Shaping a minibinder against a DUF7768 protein

A tryptophan, offering a broad aromatic face and a ring NH that can donate a hydrogen bond, sits on a helix in the site considered here. The target is a DUF7768 domain-containing protein from Eubacteriales.

Target sequence: MKKVYICAPLSGDVQDNLEKAKRYSEYALRCGAAPVTPHFYALCLDDSIPEEREMGMAAGLSLLWFCDEVWMFGDQTTDGMRAEIKLAHNLNIKVRIIKEHEIKKVIGDVSA

Starting minibinder, 67 residues: DRIREKAEALLKENGAETFEERLAFYFSNFAELYPLAKSSSPEAKELGEAFIMIAKMLREYYKSQQQ

In silico complex, binder last:
């Protein structure tokens, strides 16, 4: 089972971005991959508190070395995503961009 | 080469010889050492880079155990 790091926005509209992260994680599972989705740390930590945001980011980044690939989702690249991509490059981890149409093929078409 | 030698020295100084010991060192120190790679201090930056090399070494070992 391929291990994939879910690289997507969290900051901004945190509730909306958590719902999207759930969708991205489902996509990975249905592709037969094991998703690492650090966004879910915001369910037990307050992302608006700098120390807790850093705790969640460190936890996610510390697991990246074990992942086979990084999957980027969404139209926006945040500072947190840039850090994840930079570390992935340092570790020679493949980075893929996953477009919305690919997700719809696997989870179901809502009407293209 | 030079960064890998510093990474090995850092592990040795902290008594991290086995894979399990190196993994424990890596997780225990990630939050403090990883950010140093972005430091403007040359000494701190080099320490952070050595720490990132430890991540590479863990990954190299892990991948070498797969078939």
């Amino acid at each position: 089972m391929k291990k994939v790091y879910i690289c997507a926005p969290l900051s901004g509209d945190v509730q909306d971005n958590l719902e999207k992260a759930k969708r991205y994680s489902e996509y990975a599972l249905r592709c037969g991959a094991a998703p690492v989705t650090p966004h879910f740390y915001a369910l037990c930590l307050d992302d608006s508190i700098p120390e807790e945001r850093e705790m969640g980011m460190a936890a996610g980044l510390s697991l990246l070395w074990f992942c086979d690939e990084v999957w980027m989702f969404g139209d926006q690249t945040t500072d947190g995503m840039r850090a994840e991509i930079k570390l992935a490059h340092n570790l020679n981890i493949k980075v893929r961009i996953i477009k919305e149409h690919e997700i719809k093929k696997v989870i179901g078409d809502v009407s293209a | 080469d030079r960064i890998r030698e510093k990474a090995e020295a850092l592990l040795k100084e902290n008594g991290a010889e086995t894979f399990e010991e190196r993994l424990a060192f890596y997780f225990s120190n990630f939050a403090e050492l990883y950010p140093l790679a972005k430091s403007s201090s040359p000494e701190a930056k080099e320490l952070g880079e050595a720490f990132i090399m430890i991540a590479k070494m863990l990954r190299e070992y892990y991948k070498s155990q797969q078939q």

All structures and binding changes here come from computer prediction, and none from experiment. Each variant changes the parent, meaning the best binder so far.

1. Problem: What does Tyr34→Phe + Arg59→Phe do? Solution: It brings a large predicted loss, with no reliable placement of the binder. In the parent, Tyr34 on helix 2 touches target Leu61 and Leu87, while Arg59 on helix 3 hydrogen-bonds to the backbone of target Trp65 and Cys67. Phenylalanine's ring cannot make those bonds, though either change may be responsible.

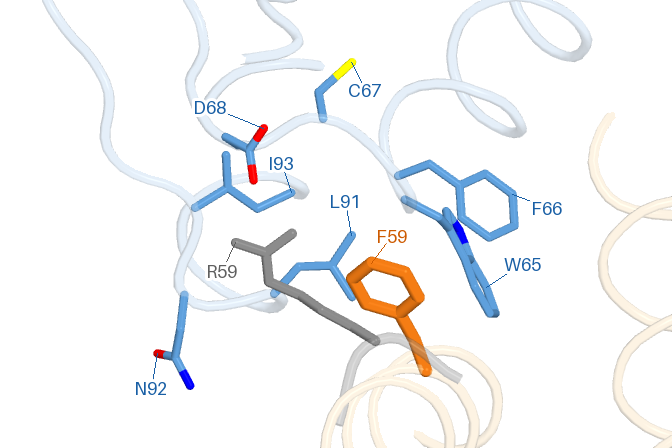
Arg59→Phe, with the old side chain gray, the new one orange, and target residues including Trp65, Cys67 and Ile93 blue. These views use one predicted model apiece and draw its polar contacts as dashes; the text goes by what most predictions agree on, which may be fewer bonds.

2. Problem: How does Leu23→Phe fare? Solution: The modelled interface deteriorates sharply. Leu23, on binder helix 2, rests against target Trp65, and the variant finds no dependable pose. Both side chains are hydrophobic, and the contacts leave the loss unexplained.

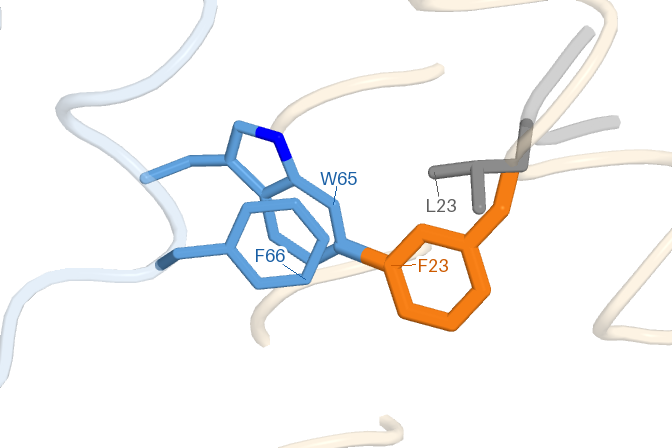
Leu23→Phe beside target Trp65 and Phe66.

3. Problem: What follows from Ala55→Gly? Solution: The modelled interface improves, and this becomes the parent. On binder helix 3, alanine only grazes target Trp65 and Leu91, whereas glycine's backbone hydrogen-bonds to Trp65. Removing the methyl probably allows a closer approach. Binder Phe27, Phe30 and Ile52 gain contact with target Phe66, Leu87 and Asn90 respectively, while binder Tyr26 and Phe27 let go of target Ser62 and Leu63 respectively.

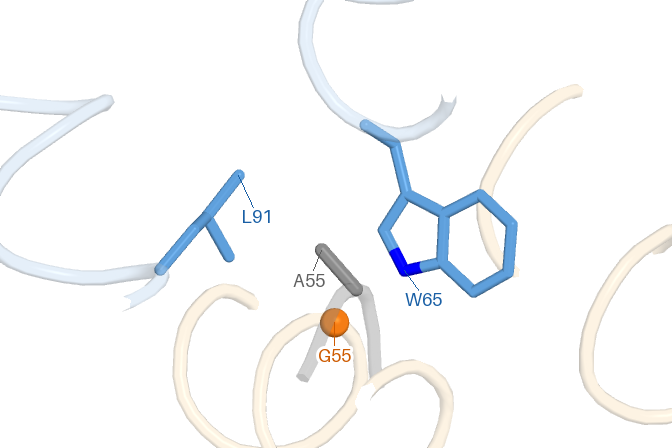
Ala55→Gly with target Trp65 and Leu91.

4. Problem: What about Gly55→Trp + Leu58→Ile? Solution: The predicted loss is large. The parent's Gly55 and Leu58 both meet target Trp65, and the variant cannot be placed with confidence. A bulky ring may obstruct the backbone bond, but its effect is not separated from isoleucine's.

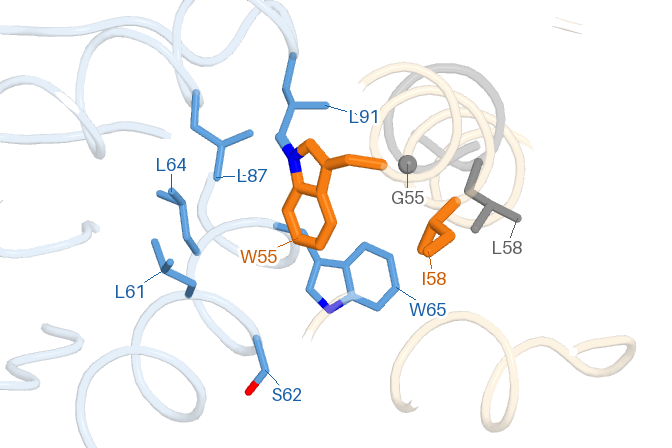
Gly55→Trp + Leu58→Ile near target Leu61, Trp65 and Leu91.

5. Problem: Where does Ile52→Val lead? Solution: To a large predicted loss and an uncertain pose. Ile52, on binder helix 3, lies against target Asn90. The shorter valine may not reach, although that hardly explains so great an effect.

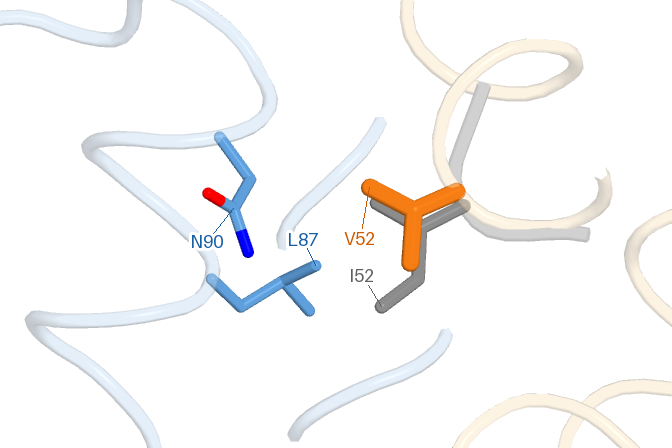
Ile52→Val with target Leu87 and Asn90.

6. Problem: How does Tyr34→Trp + Lys56→Arg compare? Solution: It gives a predicted gain, and both changes are kept. Binder Trp34 retains target Leu61 but gives up Leu87. On helix 3, where lysine merely brushes the target, Arg56 hydrogen-bonds to the backbone of target Asn90 and leans on Leu91. Arginine's reach plausibly suits this helix end, though neither change is tested alone.

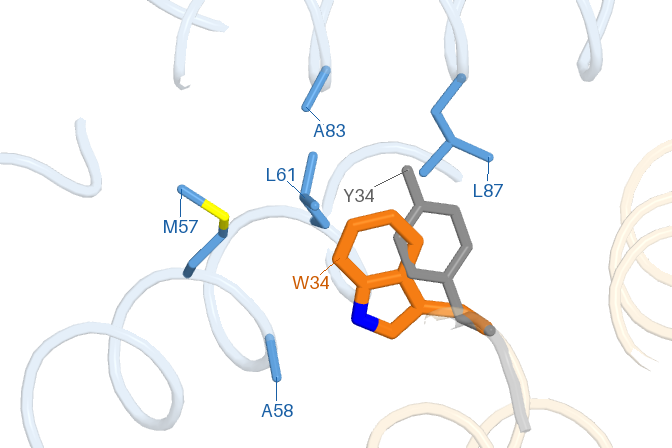
Tyr34→Trp near target Met57, Leu61 and Leu87.

7. Problem: What happens with Arg56→Ile? Solution: The modelled interface deteriorates greatly, leaving no trustworthy pose. Isoleucine is short and nonpolar, so the likely cost is arginine's hydrogen bond to the backbone of target Asn90.

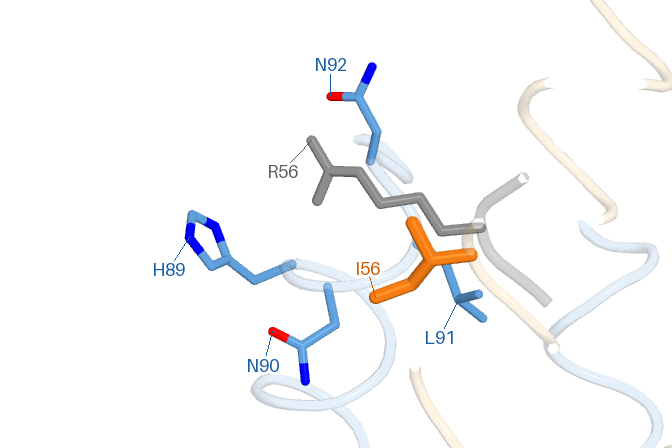
Arg56→Ile beside target Asn90, Leu91 and Asn92.

8. Problem: What comes of Tyr26→Ile + Phe30→Lys? Solution: A large predicted loss, with the binder's position unresolved. On the parent's helix 2, Tyr26 meets target Trp65, and Phe30 covers target Ala58, Leu61, Ser62 and Leu87. Burying a charge on that mostly hydrophobic patch is probably costly, and losing the tyrosine ring may be too.

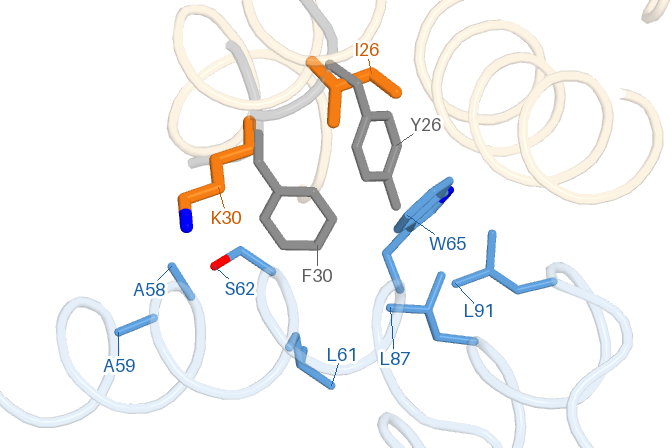
Tyr26→Ile + Phe30→Lys laid onto the parent's pose, with target Leu61, Ser62, Trp65 and Leu87.

9. Problem: How does Phe30→Tyr + Leu58→Gly turn out? Solution: The modelled interface deteriorates severely. Binder Tyr30 holds no stable contact, and Gly58 scarcely reaches target Trp65. Binder Trp34 moves from target Leu61 to Lys86, and binder Tyr26 picks up target Leu87, suggesting a shifted pose. The added hydroxyl, a helix loosened by glycine, or both could be the cause.

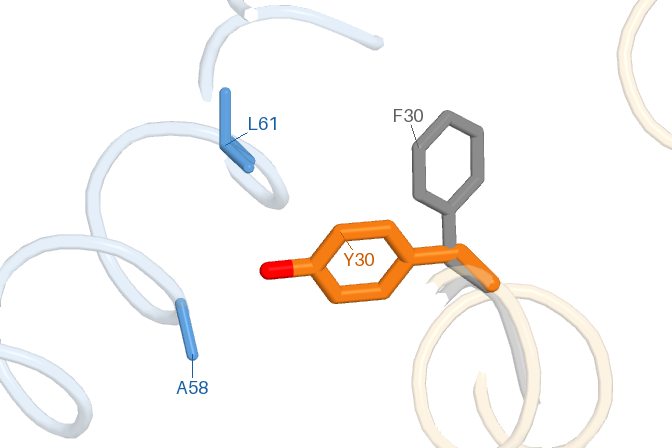
Phe30→Tyr with target Ala58 and Leu61, the parent laid onto the new pose.

10. Problem: What is the effect of Leu23→Phe + Phe27→Asn? Solution: The predicted loss is steep. Binder Phe23 touches target Trp65 and Phe66, but Asn27 abandons the old ring's contacts with target Ser62, Trp65 and Phe66. Binder Phe30 also loses target Ala58, and binder Arg56 its hydrogen bond. A small amide probably suits this aromatic patch poorly, but Leu23→Phe already costs heavily alone in variant 2.

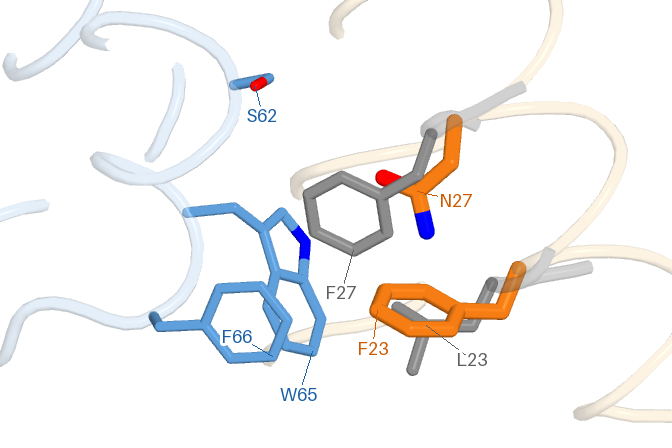
Leu23→Phe + Phe27→Asn with target Ser62, Trp65 and Phe66.

11. Problem: And Trp34→Ser + Pro35→Ala? Solution: The modelled interface deteriorates badly. Serine loses tryptophan's contact with target Leu61, and binder position 35 stays clear of the target either way. Again binder Phe30 leaves target Ala58, and binder Arg56 loses its bond. Less hydrophobic cover or an altered shape in helix 2 could explain it.

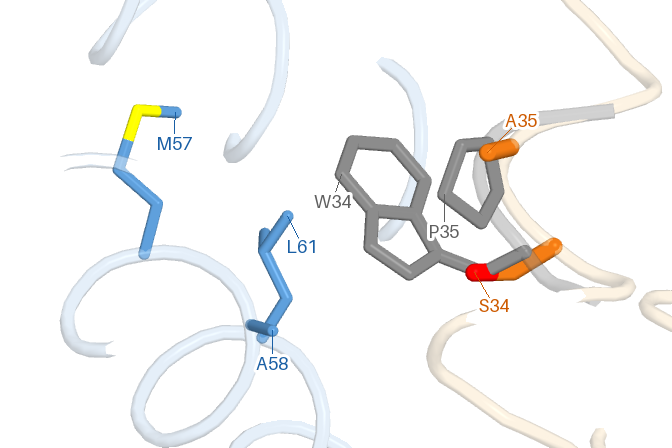
Trp34→Ser + Pro35→Ala near target Met57, Ala58 and Leu61.

12. Problem: What does Gly55→Leu bring? Solution: A large predicted loss, and no credible pose. Glycine now outperforms both alanine and leucine, which suggests that a side chain here keeps the binder's backbone from bonding to target Trp65.

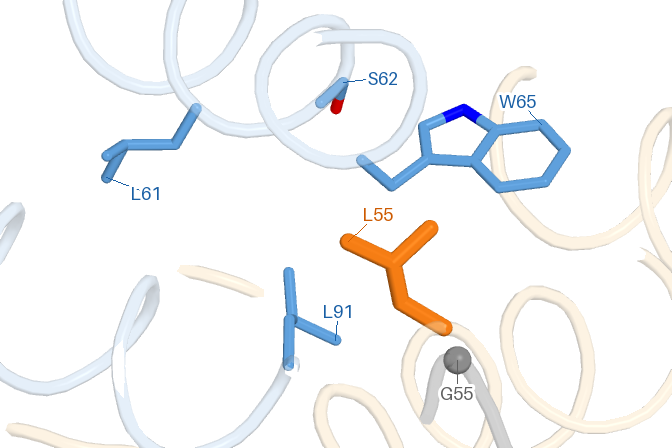
Gly55→Leu among target Leu61, Ser62, Trp65 and Leu91.

13. Problem: How does the design respond to Phe30→Met? Solution: Its modelled interface deteriorates drastically, and the placement becomes unreliable. Methionine is hydrophobic but flexible, so the patch around target Leu61 and Leu87 seems to prefer a flat, wholly nonpolar ring.

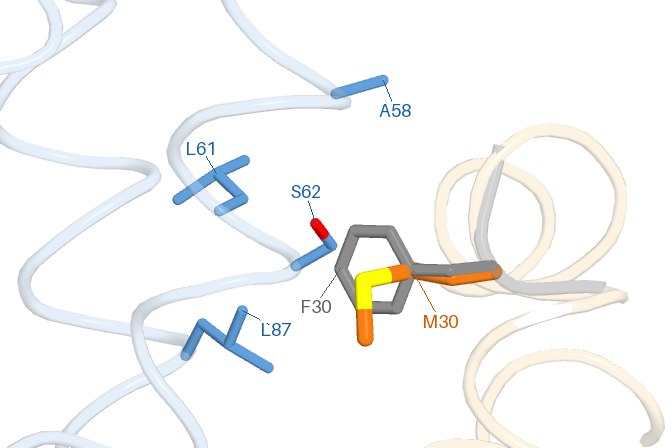
Phe30→Met laid onto the parent's pose, with target Ala58, Leu61, Ser62 and Leu87.

14. Problem: What results from Leu58→Ser? Solution: A predicted gain, carried forward in the parent. Serine sits against target Trp65 just as leucine does, so the contacts offer no explanation. A smaller side chain may simply ease the fit around the ring.

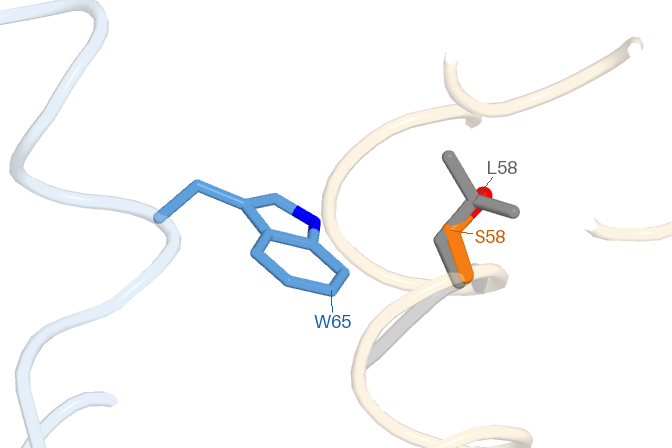
Leu58→Ser beside target Trp65.

15. Problem: How does Asp1→Ser + Lys38→Arg fare? Solution: The modelled interface improves, and both changes join the parent. The binder's first residue makes no lasting contact before or after, while Arg38 on helix 2 newly skims target Met57 and Ala83. So faint a touch does not account for the gain, and neither change can be credited alone.

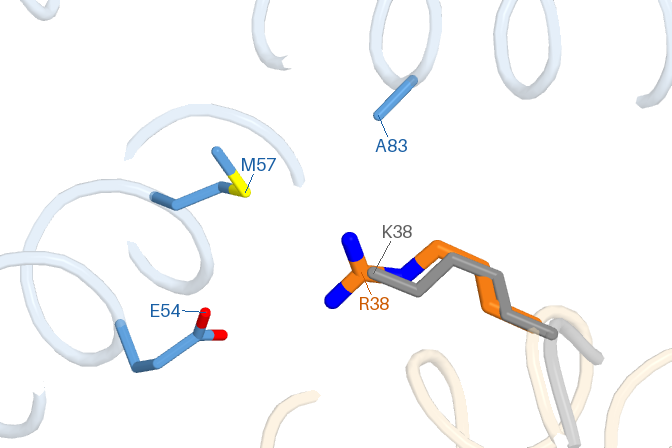
Lys38→Arg near target Glu54, Met57 and Ala83.

16. Problem: What does Arg59→Met do? Solution: It gives a predicted loss. Methionine still touches target Trp65, but gives up target Ile93 and arginine's hydrogen bonds to the backbone of target Trp65, Cys67 and Leu91. Packing apparently cannot replace those bonds, even with binder Ile52 regaining target Asn90.

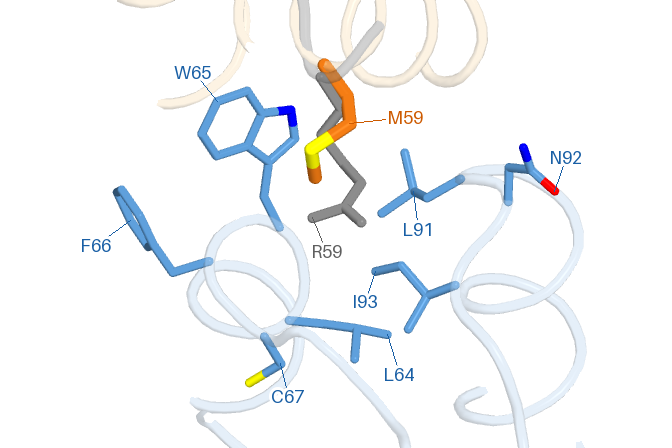
Arg59→Met with target Trp65, Cys67, Leu91 and Ile93.

17. Problem: What follows from Ala31→Met + Arg56→Pro? Solution: The modelled interface deteriorates sharply, with no convincing pose. In the parent, Ala31 on helix 2 lightly touches target Ala58, and Arg56 bonds to target Asn90. Proline cannot supply that bond and may distort helix 3, while methionine may crowd the interface.

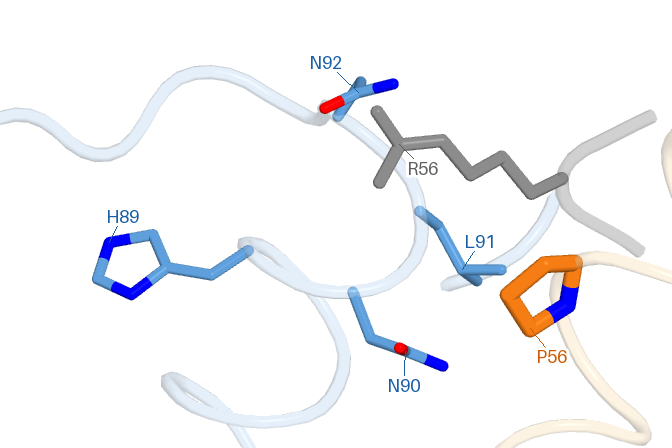
Arg56→Pro beside target Asn90, Leu91 and Asn92.

The best design is variant 15, a large predicted gain over the start. It carries Asp1→Ser + Tyr34→Trp + Lys38→Arg + Ala55→Gly + Lys56→Arg + Leu58→Ser.

Final sequence: SRIREKAEALLKENGAETFEERLAFYFSNFAELWPLARSSSPEAKELGEAFIMIGRMSREYYKSQQQ

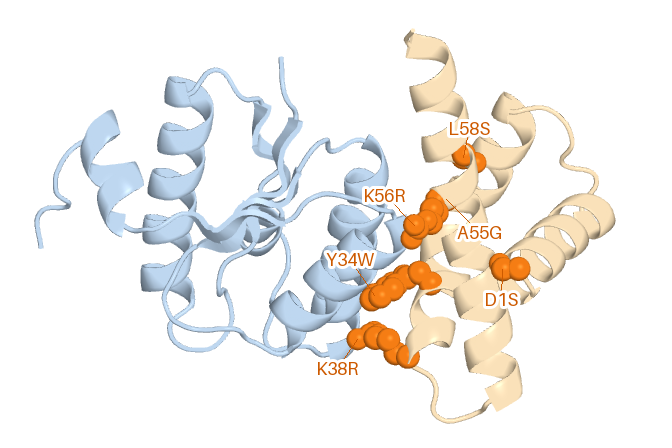
The final complex, with the target pale blue, the binder pale orange, and side chains that differ from the start as orange spheres.

What, then, does this target want? The predictions favor surrounding its Trp65 with binder Phe19, Leu23, Tyr26, Phe27 and Tyr62, together with glycine at 55 for a backbone hydrogen bond and serine rather than leucine at 58. Over the hydrophobic patch at target Leu61 and Leu87, they favor phenylalanine at binder position 30, a large aromatic at 34 and isoleucine at 52. Arginines at binder positions 56 and 59 supply hydrogen bonds to the target's backbone where its helices end.

The predictions argue against adding a side chain at binder position 55, replacing either of those arginines with a nonpolar residue, enlarging Leu23, shortening Ile52 or replacing Phe30. Less certainly, since the changes come in pairs, they also discourage removing the binder's rings at 26, 27 and 34.